A minibinder against a bacterial acylphosphatase

The starting design was a 68-residue minibinder that laid its strand alongside a strand of the target, a bacterial acylphosphatase, and rested its first and third helices against a neighbouring target helix. All structures and binding outcomes here were computational predictions, not measurements.

Target sequence: MSEIRKRIVFYGRVQGVGFRYTAKYLAQSLQLTGWVKNEWDGTVTMEIQGREPMINKLLVGLNQGHFITIEGMDTEEIPLEKESSFTVR

Starting binder sequence: RKRYHIFFSERLRESLRRLAEVARKSEEAYRRERRKLYRIAQEDQRSPEEAAIVFSMIISAVREERRR

Along the paired strands, binder Tyr4, Ile6 and Phe8 made backbone hydrogen bonds with target Thr75, Met73 and Glu71. From the binder's first helix, Arg13 reached the backbone of target Ile70, while Leu16 lay against target Val60 and Asn63. From its third helix, Met57 met target Asn56, Leu59 and Met73, and Ala61 sat against target Asn56, Lys57 and Val60. Each variant was made from the best binder so far, the incumbent, and compared with it.

1. The first variant put methionine in place of Ile6, serine in place of both Met57 and Ile58, and aspartate in place of Glu64. Predicted binding was greatly reduced. No reliable pose emerged, so the new contacts were unknown. Binder Ile6 and Met57 had both rested on target Met73, and the small, polar serines plausibly removed useful hydrophobic surface, but no single mutation could be blamed.

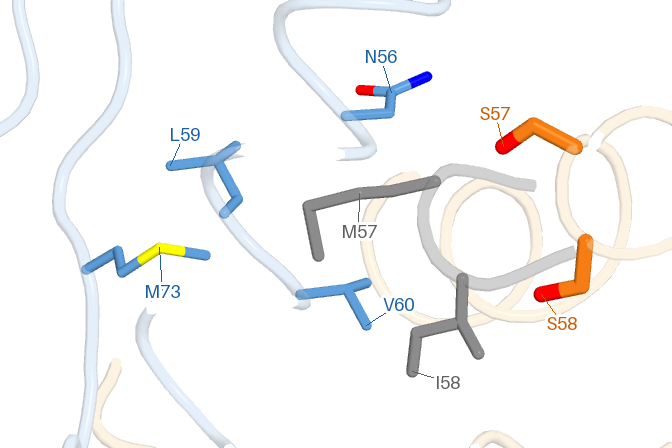
Serine in place of binder Met57 and Ile58, overlaid on the earlier pose near target Asn56, Leu59, Val60 and Met73, with old side chains gray, new ones orange and target residues blue. Here and below, any dashes link polar atoms that lie close in one sampled model; some don't hold up in repeat predictions, and the text doesn't count them.

2. Next came leucine in place of Arg1, valine in place of Phe7, methionine in place of Leu16 and tyrosine in place of Ile58, which together were predicted to impair binding. The binder's Tyr58 gained contact with target Val60, but its Met16 did not keep leucine's hold on target Val60 and Asn63. Binder Met57 also parted from target Met73. These losses may have outweighed the gains.

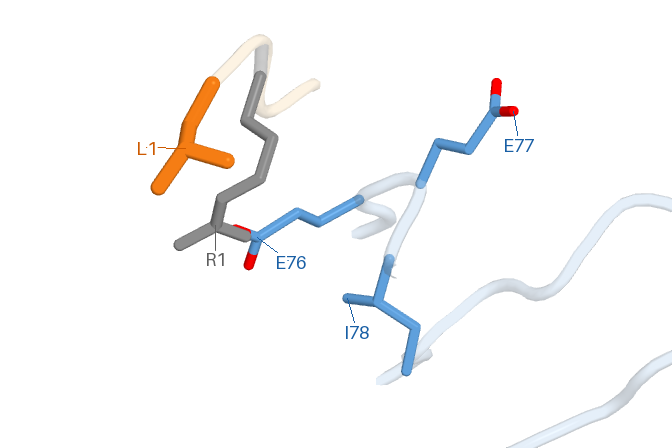
Leucine in place of binder Arg1, beside target Glu76, Glu77 and Ile78.

3. With leucine in place of both Tyr4 and Met57, methionine in place of Arg13 and aspartate in place of Ala61, predicted binding was sharply reduced. The binder could not be placed with confidence. Methionine could not reproduce arginine's side-chain hydrogen bond to target Ile70, and aspartate brought a charge to where a methyl group had met the target helix. Either might have contributed, as might the leucines.

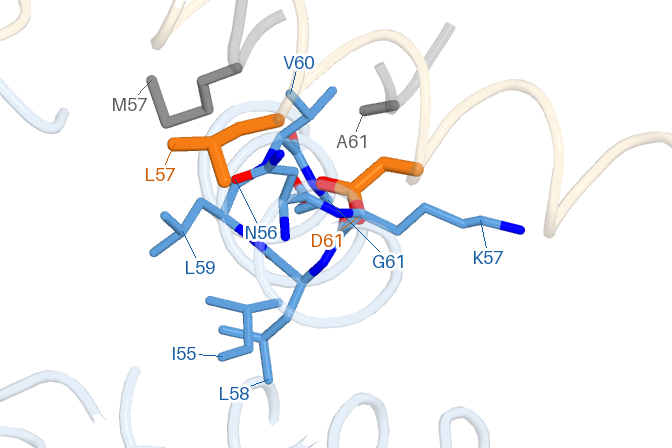
Leucine in place of binder Met57 and aspartate in place of Ala61, overlaid on the earlier pose beside target residues Ile55 through Gly61.

4. Serine in place of Tyr4, paired with isoleucine in place of Met57, was predicted to impair binding. In the binder's strand, serine preserved the backbone hydrogen bond to target Thr75. In its third helix, isoleucine still touched target Asn56 and Leu59 but no longer reached Met73. The shorter, branched side chain was a reasonable suspect, although the pair did not isolate it.

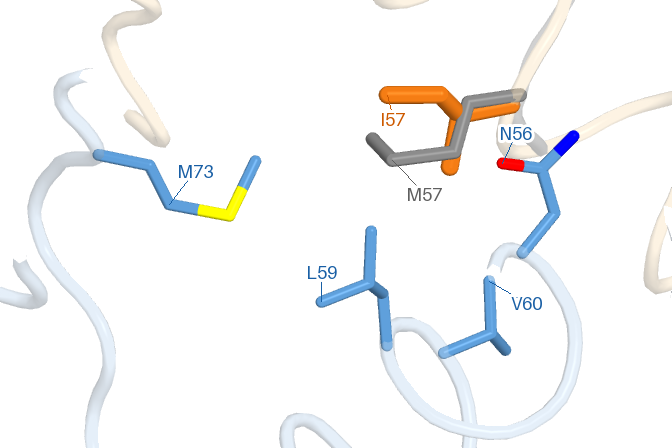
Isoleucine in place of binder Met57, with target Asn56, Leu59, Val60 and Met73.

5. This variant carried asparagine in place of Ile6, valine in place of Phe8, arginine in place of Leu16 and tryptophan in place of Ala61. It was predicted to impair binding severely. The binder adopted a different pose, in which its Arg16 formed a salt bridge with target Glu71 and its Trp61 hydrogen-bonded to the backbone of target Ile70. These contacts apparently could not replace the strand pairing lost at binder positions 6 and 8.

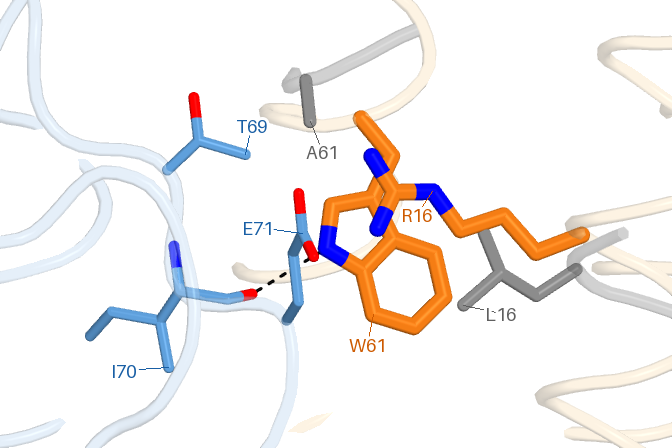
Tryptophan in place of binder Ala61 and arginine in place of Leu16, near target Thr69, Ile70 and Glu71, with the old binder overlaid on the new pose.

6. Serine in place of His5, tryptophan in place of Ile6, and tyrosine in place of both Arg13 and Ala61 left predicted binding greatly reduced. There was no dependable pose to inspect. Binder His5 had touched target Tyr11 and hydrogen-bonded to target Asp74. Shortening it while forcing large rings into other interface positions probably spoiled the fit.

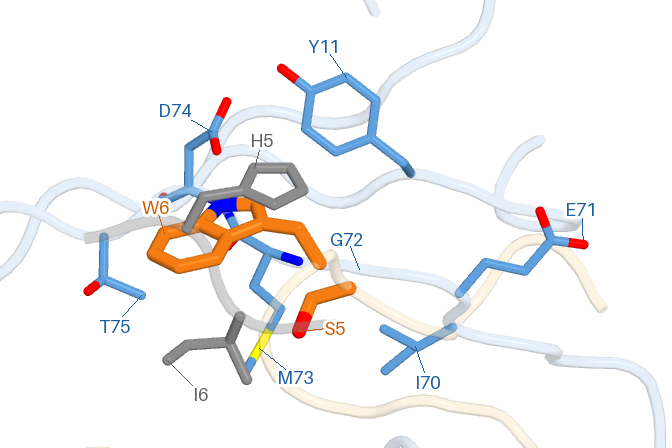
Tryptophan in place of binder Ile6 and serine in place of His5, overlaid on the earlier pose with target Tyr11 and Ile70 through Thr75.

7. Lysine in place of Phe8 and serine in place of Met57 were together predicted to impair binding heavily. Again the pose was uncertain. The original side chains had converged on target Met73, one from the binder's strand and one from its third helix. A charged residue and a small polar one were presumably poor partners for that nonpolar surface.

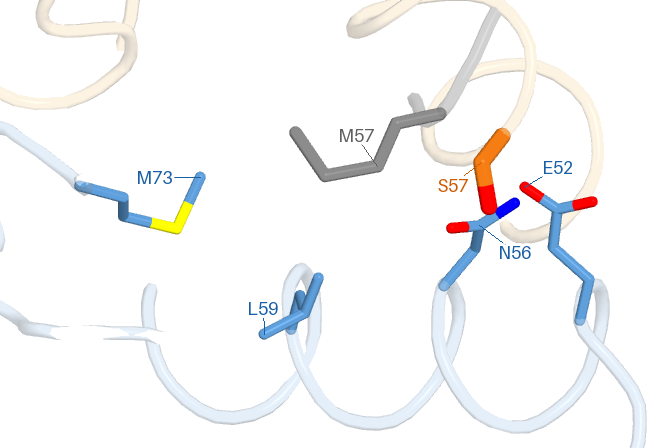
Serine in place of binder Met57, overlaid on the earlier pose near target Glu52, Asn56, Leu59 and Met73.

8. With lysine in place of Arg3 and alanine in place of Arg34, predicted binding was essentially unchanged, and the starting design remained the incumbent. In the binder's opening loop, lysine still lay against target Glu76 but lost the salt bridge, while binder Arg1 picked up target Ile78 and Pro79. Position 34, in the binder's second helix, made no lasting target contact either way. The salt bridge seemed dispensable, or at least replaceable.

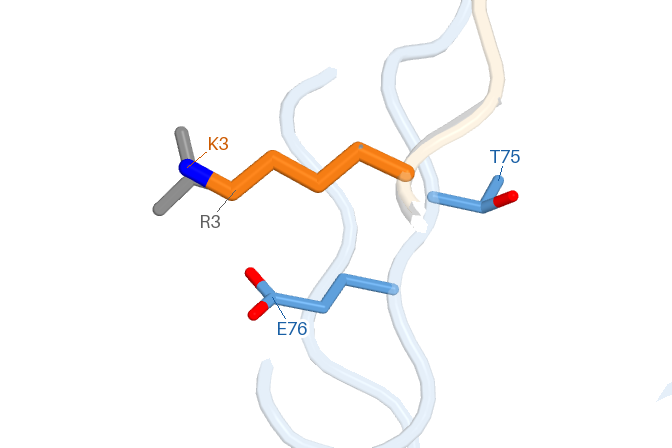
Lysine in place of binder Arg3, beside target Thr75 and Glu76.

9. A single mutation, tyrosine in place of Ile6, was predicted to impair binding greatly. Tyrosine kept the backbone hydrogen bond and side-chain contact with target Met73, and even reached target Thr75. Yet binder Ser60 and Ala61 both lost hold of target Asn56. The larger ring on the strand may have kept the third helix from seating, so that a local gain cost contacts elsewhere.

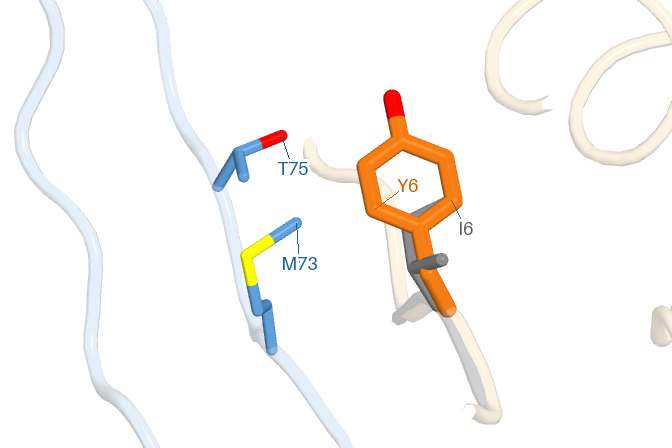
Tyrosine in place of binder Ile6, with target Met73 and Thr75.

10. Leucine in place of Met57 was then tried alone, and predicted binding was sharply reduced. Leucine touched target Asn56, Leu59 and Val60 but, like isoleucine earlier, missed Met73. Binder Leu16 also lost target Asn63, and binder Ala61 lost target Asn56. Hydrophobicity alone therefore seemed insufficient: methionine's long, flexible chain probably mattered because it spanned the target's helix and strand.

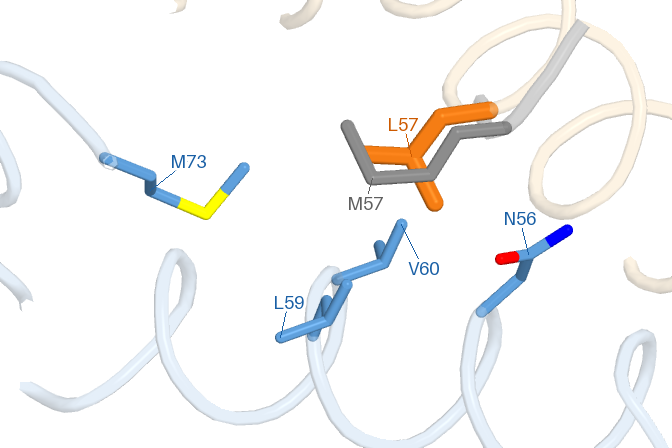
Leucine in place of binder Met57, among target Asn56, Leu59, Val60 and Met73.

11. The next variant combined threonine in place of both Tyr4 and Ser56, tyrosine in place of Phe7 and valine in place of Ile58. Predicted binding was reduced. Binder Thr4 retained the backbone hydrogen bond to target Thr75, and the other mutated positions had only grazed the target to begin with. The contacts offered no clear explanation.

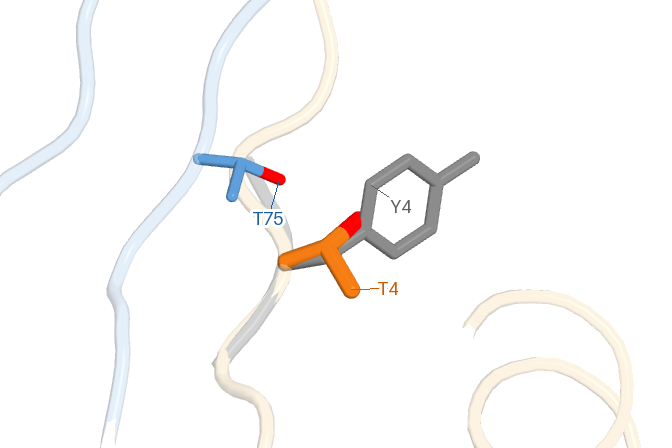
Threonine in place of binder Tyr4, opposite target Thr75.

12. Glycine in place of Ala61 was predicted to improve binding, and this variant became the incumbent. Without the methyl group, the position only brushed target Asn56, Lys57 and Val60. However, binder Val62 now met target Val60, and binder Arg17 hydrogen-bonded to the backbone of target Asn63. Glycine usually destabilizes a helix, but here it may have let the surfaces settle together. That reading fitted the poor showing of variants with aspartate, tryptophan or tyrosine here, though each had carried other mutations.

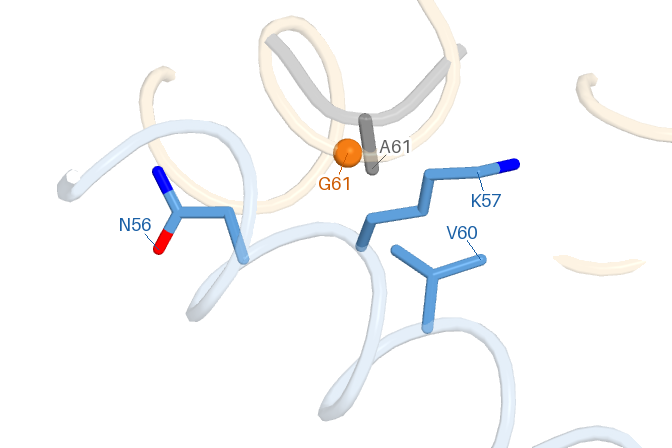
Glycine in place of binder Ala61, facing target Asn56, Lys57 and Val60.

13. Onto that background went phenylalanine in place of Leu12, isoleucine in place of Leu16, valine in place of Ala20 and glutamine in place of Arg68. Predicted binding was improved, and all four were carried forward. In the binder's first helix, the larger Val20 rested against target Gln64, Ile16 kept contact with target Asn63, and Phe12 had no consistent target partner. The terminal glutamine only grazed target Lys57. Elsewhere, the backbone of binder Arg13 gained a hydrogen bond to target Asn63 and binder Ile58 engaged target Val60, although binder Met57 lost target Leu59. A snugger fit along the target helix was plausible, but the credit could not be divided.

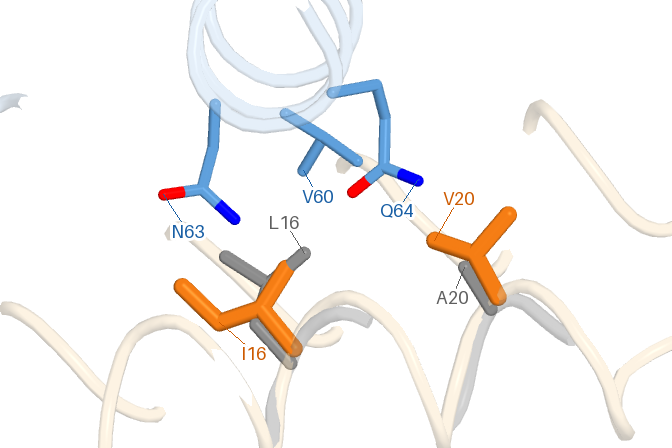
Isoleucine in place of binder Leu16 and valine in place of Ala20, with target Val60, Asn63 and Gln64.

14. Leucine in place of Arg13, together with phenylalanine in place of Val62, was predicted to impair binding severely. Leucine gave up arginine's hydrogen bonds to target Asn63 and Ile70 and scarcely reached target Thr69. Phenylalanine, despite its size, made less contact with target Val60 than valine had. Binder Arg17 and Ile58 also lost their respective partners, target Asn63 and Val60. Removing a long hydrogen-bond donor probably hurt, though the added bulk may have too.

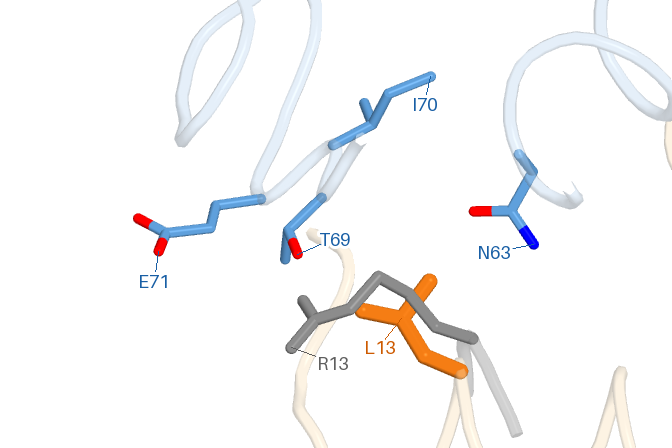
Leucine in place of binder Arg13, near target Asn63, Thr69, Ile70 and Glu71.

15. Lysine in place of Arg17 left predicted binding about the same, so arginine stayed. This first-helix position traded a hydrogen bond to the backbone of target Asn63 for contact with target Gln64. Either long, basic side chain appeared to suit this end of the target helix.

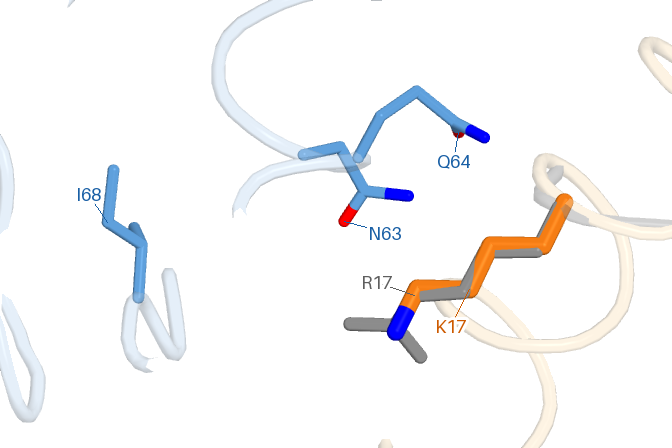
Lysine in place of binder Arg17, with target Asn63, Gln64 and Ile68.

16. With glycine in place of Arg1 and isoleucine in place of Glu65, predicted binding was improved, and both mutations were kept. At the binder's tip, arginine had leaned on target Glu77, whereas glycine formed a backbone hydrogen bond with it, extending the strand pairing. In the third helix, glutamate had by now only skimmed target Lys57, while isoleucine nestled against target Lys57 and Val60. A nonpolar side chain could suit both valine and lysine's hydrocarbon stem, but either mutation might have supplied the gain.

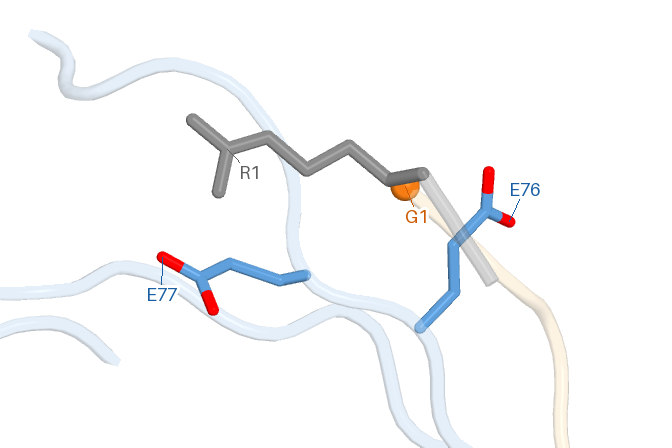
Glycine in place of binder Arg1, beside target Glu76 and Glu77.

17. Arginine in place of Tyr4 left predicted binding roughly unchanged and was not adopted. The backbone hydrogen bond to target Thr75 survived, the side-chain contact with it disappeared, and binder His5 gained contact with target Tyr11. As with serine and threonine earlier, the pairing at this position seemed not to require tyrosine.

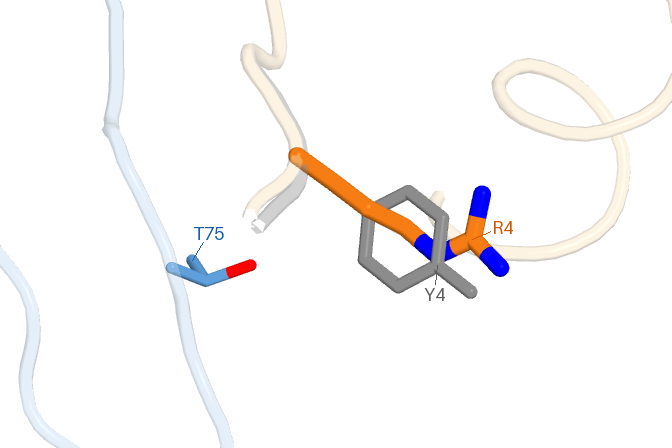
Arginine in place of binder Tyr4, opposite target Thr75.

The best design overall was variant 16, with predicted binding greatly improved over the start. It had accumulated Gly1, Phe12, Ile16, Val20, Gly61, Ile65 and Gln68.

Final binder sequence: GKRYHIFFSERFRESIRRLVEVARKSEEAYRRERRKLYRIAQEDQRSPEEAAIVFSMIISGVREIRRQ

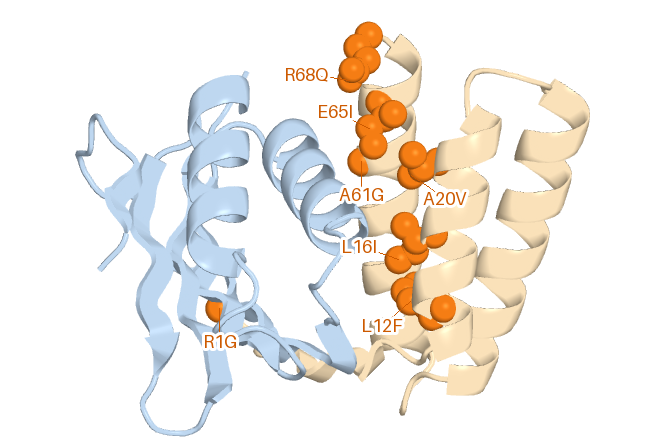
The whole final complex, with the target pale blue, the binder pale orange and side chains that differ from the start as orange spheres.

What did this target want from a binder? The predictions favored a strand paired with target Glu71, Met73, Thr75 and Glu77, through the backbones of binder positions 8, 6, 4 and 1. They favored a hydrophobic cluster around target Met73, with a moderately sized Ile6, an aromatic Phe8 and a long, unbranched Met57 on the binder. Polar contacts flanked that cluster, from binder Arg13 to target Asn63 and Ile70, binder His5 to target Asp74, and binder Ser60 to target Asn56.

Against the target helix, they favored glycine at binder position 61, with branched aliphatic residues at 16, 20, 58, 62 and 65 covering target Lys57, Val60, Asn63 and Gln64, although those five positions were only ever mutated in groups. Binder positions 3 and 17 tolerated lysine, and position 4 tolerated arginine. The clearest things to avoid were tyrosine at binder position 6 and leucine at 57, each costly on its own. Combined mutations also argued against polar residues in the hydrophobic cluster, bulk or charge at 61, and giving up the binder's Arg13.